# Tuning a minibinder against leucine-rich repeat-containing protein 57

How can a small helical protein cover greasy side chains while satisfying the charged and polar groups beside them? This site on Xenopus laevis leucine-rich repeat-containing protein 57 mixes both kinds of chemistry across its strands, loops and helices.

Target sequence: MGNSALKAHIETAQKTGVFQLTDKGLTEFPEDLQRLSGNLRTIDLSSNKIEVVPPMMGKFSLLKSLSLNNNRISRLPDELCKLKKLETLHLNGNQISQLPADFVQLLALKTLNLSGNRLKTLPAQLFKLRNLDVVDLSKNRIQAIPDEVSGLQAIELNLNQNQISQISVNISHCPRLKVLRLEENCLELSMLPPSILSDSQISLLAVEGNLFEIKKLRDLEGYDKYMEKFTATRKKFA

Starting binder: MLDDAEVSERLRRAFSGSGSVIVAIRALLRRLRRARASSSGEDAEELRRMERRAQRFLDHLLDD

All structures and binding outcomes here are computed predictions, not measurements. The binder has 64 residues; every residue numbered above 100 belongs to the target. Each round mutates the running best, initially the starting binder.

## Round 1: Val21Ala and Leu61Phe

Q: Binder Val21 packs against target Glu156 and hydrogen-bonds to it through the backbone; Leu61 grazes Ile155 and Lys178. Is weaker binding predicted with Val21Ala and Leu61Phe?

A: Yes, weaker binding is predicted, so both are dropped. Phe61 rests against Ile155, Val179 and Phe237, while Ala21 keeps the hydrogen bond but loses the packing, a possible cause.

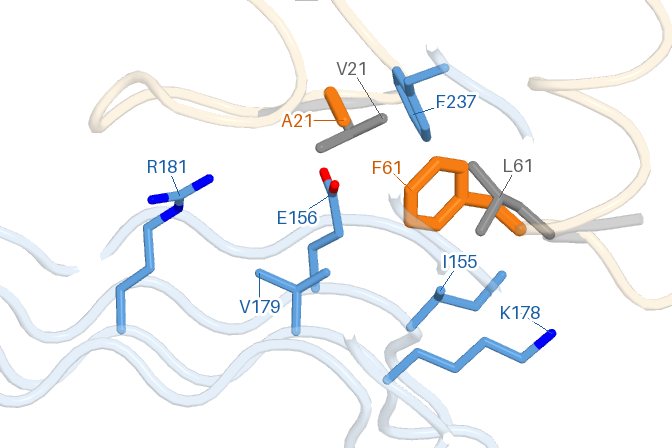
Leu61Phe and Val21Ala near target Ile155, Glu156 and Phe237, with old side chains gray, new ones orange and target residues blue. The close-ups each come from a single predicted structure, whose polar contacts are dashed; the text goes by what most predictions agree on, which may be fewer bonds.

## Round 2: Asp3Thr and Leu61Phe

Q: Binder Asp3 has no stable target contact, and Leu61 only brushes the surface. Is predicted binding diminished by Asp3Thr and Leu61Phe?

A: No, it is about the same, and neither is kept. Phe61 again adds packing, without evident benefit. This suggests that Val21Ala drives the loss in round 1.

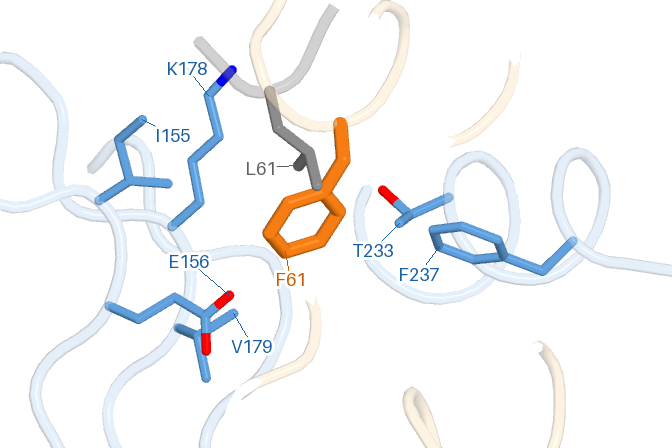
Leu61Phe among target Ile155, Lys178, Val179 and Phe237.

## Round 3: Ser18Pro

Q: The backbone of binder loop residue Ser18 hydrogen-bonds to target Asn158. Does Ser18Pro improve predicted binding over the running best?

A: No, it is on a par, and serine stays. Pro18 makes backbone bonds to Asn158 and Arg181, so the loop apparently accommodates its rigid ring.

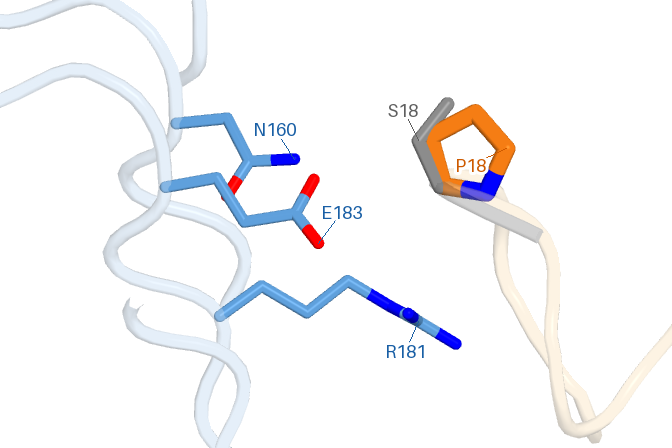
Ser18Pro near target Asn160, Arg181 and Glu183.

## Round 4: Gly19Trp

Q: In the same loop, Gly19 makes a backbone hydrogen bond to target Arg181. Is the Gly19Trp variant expected to bind less well?

A: Yes, far weaker binding is expected, and glycine stays. The binder cannot be placed reliably. The loop may need glycine's flexibility or lack room for an indole.

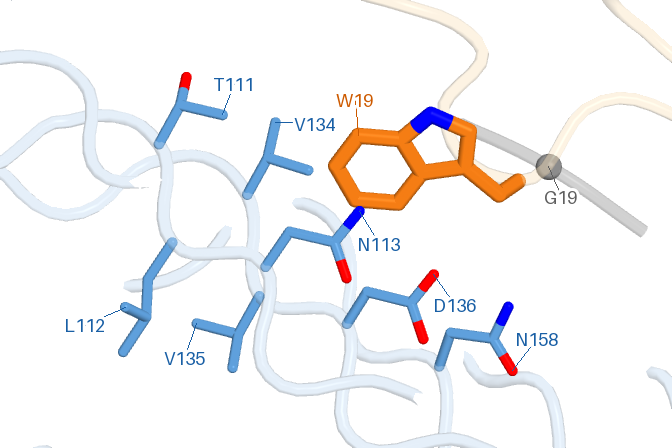
Gly19Trp with target Thr111, Val134 and Asn158.

## Round 5: Phe15Leu, Ser20Tyr and Ile22Asn

Q: Binder Phe15, in helix 1, nestles against target Leu204, Phe230, Thr233, Arg234 and Phe237. Ser20 and the Ile22 backbone hydrogen-bond to Glu156, and Ile22 covers Val134, Ile155 and Glu156. Do Phe15Leu, Ser20Tyr and Ile22Asn diminish modelled binding?

A: Yes, greatly, and all are discarded. No dependable pose emerges. Lost nonpolar contact or crowding by tyrosine could be responsible, but the effects cannot be separated.

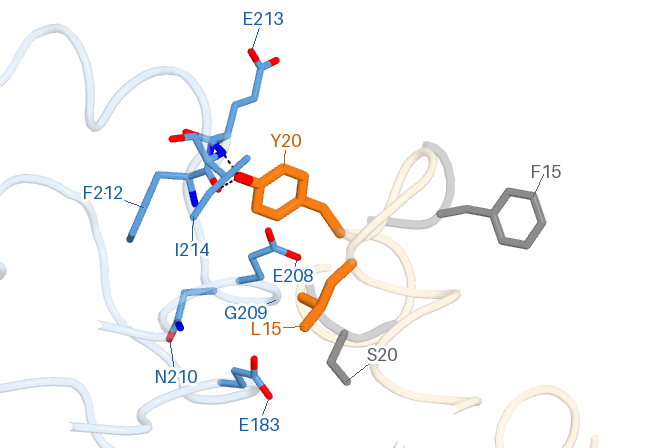
Phe15Leu and Ser20Tyr near target Glu183, Glu208 and Phe212, with the old binder laid onto the new pose.

## Round 6: Arg34Glu

Q: Binder Arg34, in helix 2, makes no lasting target contact. Does Arg34Glu improve computed binding?

A: No, it is comparable, and arginine stays. Glu34 also sits clear of the target, which probably explains why reversing the charge matters little.

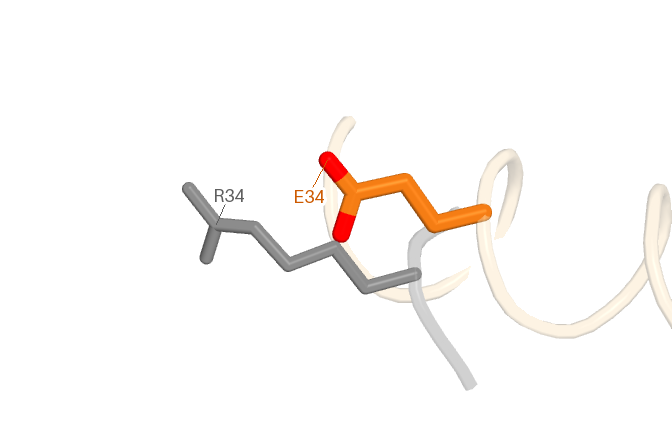
Arg34Glu, with no target residue close enough to draw.

## Round 7: Ser18Pro and Val21Ala

Q: Binder Ser18 bonds to target Asn158, and Val21 leans on Glu156. Is weaker binding expected from Ser18Pro with Val21Ala?

A: Yes, weaker binding is expected, and the pair is dropped. The pose is uncertain, but since Ser18Pro alone is neutral, suspicion again falls on trimming the valine.

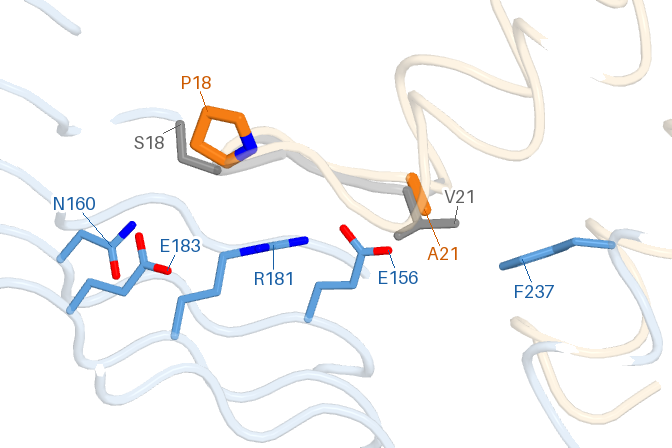
Ser18Pro and Val21Ala near target Glu156, Arg181 and Phe237.

## Round 8: Phe15Val and Val21Arg

Q: Binder Phe15 fills the patch around target Leu204 and Phe230, while Val21 touches Glu156. Is predicted binding diminished by Phe15Val and Val21Arg?

A: Yes, sharply, so neither is kept. No trustworthy pose remains. Valine may underfill the patch, and arginine may be too bulky despite the nearby acid.

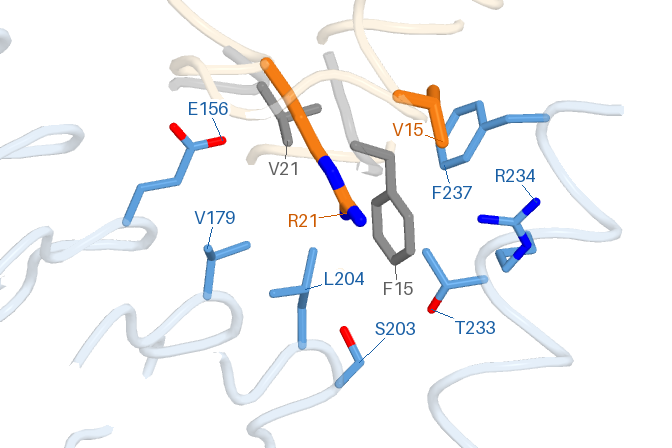
Phe15Val and Val21Arg near target Glu156, Leu204 and Phe237.

## Round 9: Phe57Val and Leu62Phe

Q: In binder helix 3, Phe57 lies against target Lys236 and Phe237, and Leu62 skims Asp133, Ile155 and Arg176. Do Phe57Val and Leu62Phe improve predicted binding?

A: Yes, greatly, and this becomes the running best. Phe62 packs against Asp133 and Ile155. Val57 retains contact with Phe237, which binder Val21 and Ile25 now also reach. Shrinking one side chain while enlarging another may seat the helices more snugly, though neither mutation is tested alone.

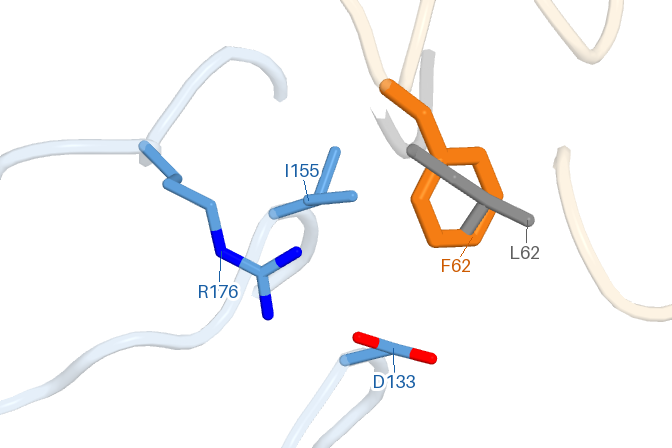
Leu62Phe beside target Asp133, Ile155 and Arg176.

## Round 10: Leu11Phe, Arg53Gln and Leu61Phe

Q: Binder Leu11 now touches target Phe237, Arg53 hydrogen-bonds to the Ala238 backbone, and the Leu61 backbone bonds to Lys178. Is weaker binding expected from Leu11Phe, Arg53Gln and Leu61Phe?

A: No, slightly better binding is expected, and all three carry forward. Phe11 meets Phe237, Gln53 bonds to the Lys236 and Ala238 backbones, and Phe61 contacts Ile155, Lys178, Val179 and Phe237. These gains may just outweigh the lost salt bridge between binder Arg26 and target Asp133.

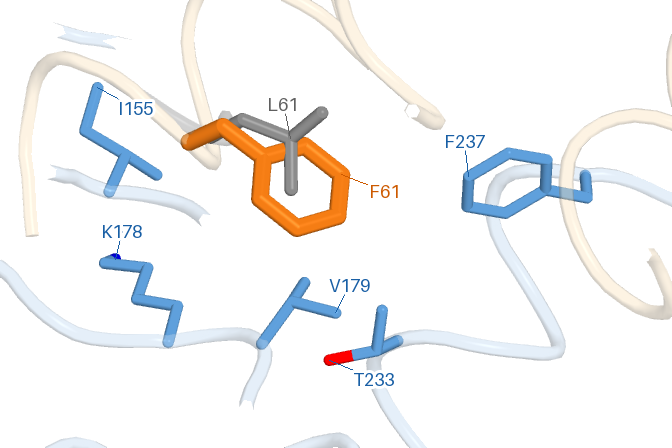
Leu61Phe against target Ile155, Lys178, Val179 and Phe237.

## Round 11: Phe11Leu

Q: Binder Phe11 rests on target Phe237. Is modelled binding diminished by the reversal Phe11Leu?

A: Yes, slightly, so phenylalanine stays. Leu11 still touches Phe237 and the Arg26 salt bridge returns, but Gln53 loses its hydrogen bonds. The aromatic ring may help hold this end of the target in position.

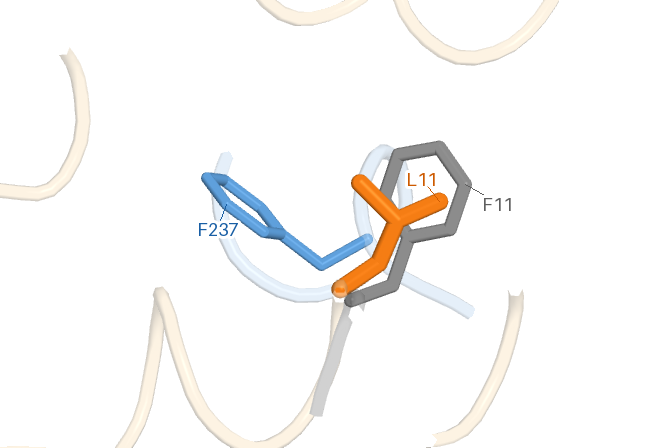
Phe11Leu beside target Phe237.

## Round 12: Asp64Gln

Q: The binder's terminal Asp64 lightly brushes target Lys178 and Gln201. Does Asp64Gln improve predicted binding over the running best?

A: Yes, slightly, and it carries forward. Gln64 has no persistent target contact, so the contacts do not explain the gain.

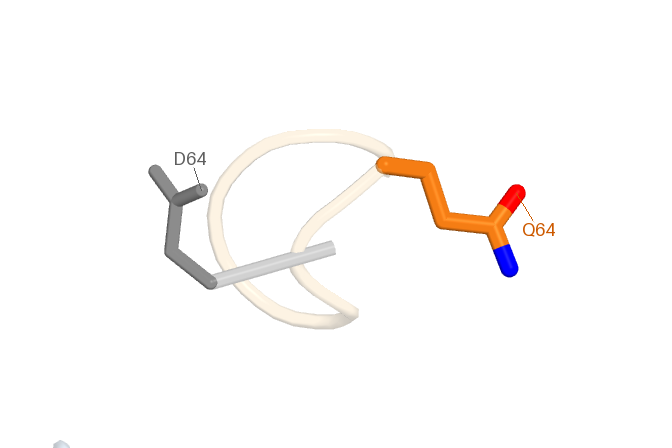
Asp64Gln, with the old binder laid onto the new pose and no target residue near enough to draw.

## Round 13: Val21Ala and Arg34Glu

Q: Binder Val21 now packs against target Phe237 while its backbone bonds to Glu156; Arg34 remains off the interface. Is weaker binding predicted with Val21Ala and Arg34Glu?

A: No, comparable binding is predicted, and the running best stands. Ala21 preserves both contacts. Unlike in rounds 1 and 7, the remodelled packing around Phe237 may compensate for the smaller side chain.

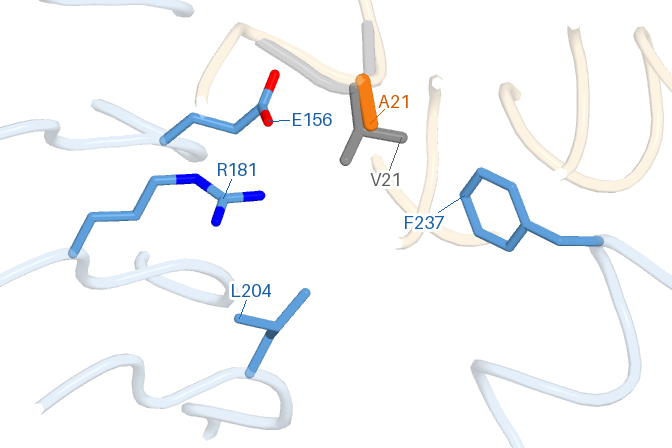
Val21Ala near target Glu156, Arg181, Leu204 and Phe237.

## Round 14: Phe15Trp and Asp59Ser

Q: Binder Phe15 still spans target Leu204, Phe230, Thr233, Arg234 and Phe237, whereas Asp59 has no regular target partner. Is computed binding diminished by Phe15Trp and Asp59Ser?

A: Yes, and both are dropped. Trp15 gains Ser203 but loses Arg234 and Phe237, and binder Val21 and Ile25 also leave Phe237. The larger ring plausibly disturbs this cluster, although Asp59Ser may contribute.

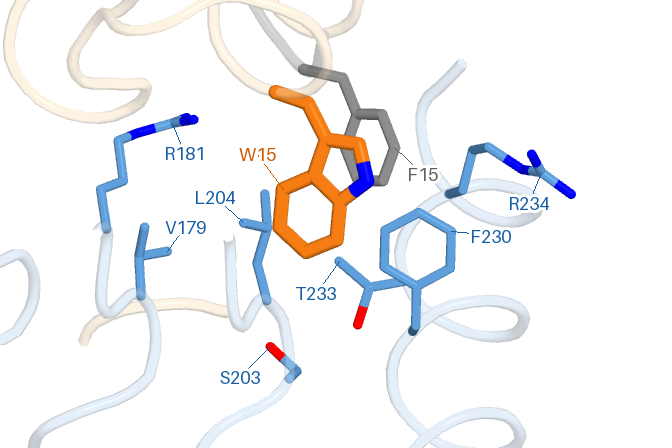
Phe15Trp among target Ser203, Leu204, Phe230 and Thr233.

## What this target wants

The overall best design comes from round 12 and is predicted to bind far better than the start. It carries Leu11Phe, Arg53Gln, Phe57Val, Leu61Phe, Leu62Phe and Asp64Gln.

Final binder: MLDDAEVSERFRRAFSGSGSVIVAIRALLRRLRRARASSSGEDAEELRRMERQAQRVLDHFFDQ

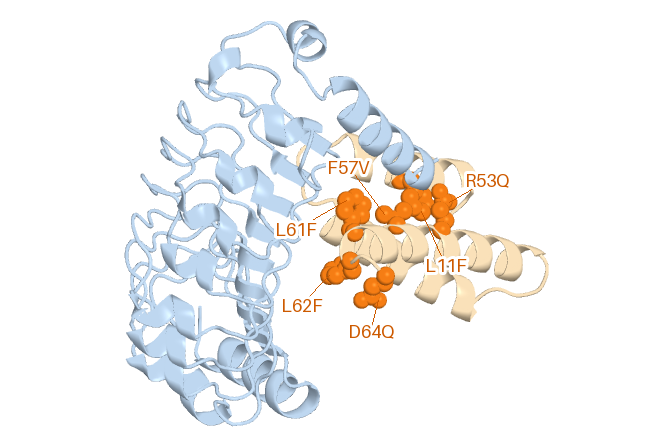
The final complex, with the target pale blue, the binder pale orange and side chains that differ from the start as orange spheres.

The predictions favor surrounding target Phe237 with nonpolar binder side chains: Phe11, Phe15, Val21, Ile25, Val57 and Phe61. The largest gain pairs a compact valine at 57 with phenylalanine at 62, which joins Ile22 on target Ile155.

They also favor meeting target Glu156, Asn158 and Arg181 mainly with backbone hydrogen bonds from binder residues 17 to 22, while polar Gln53 engages the target's terminal backbone.

They disfavor tryptophan in place of Gly19 and every tested combination that replaces Phe15, including the one that enlarges Ser20 and makes Ile22 polar. Valine is the safer choice at 21, since alanine appears tolerated only in the remodelled interface.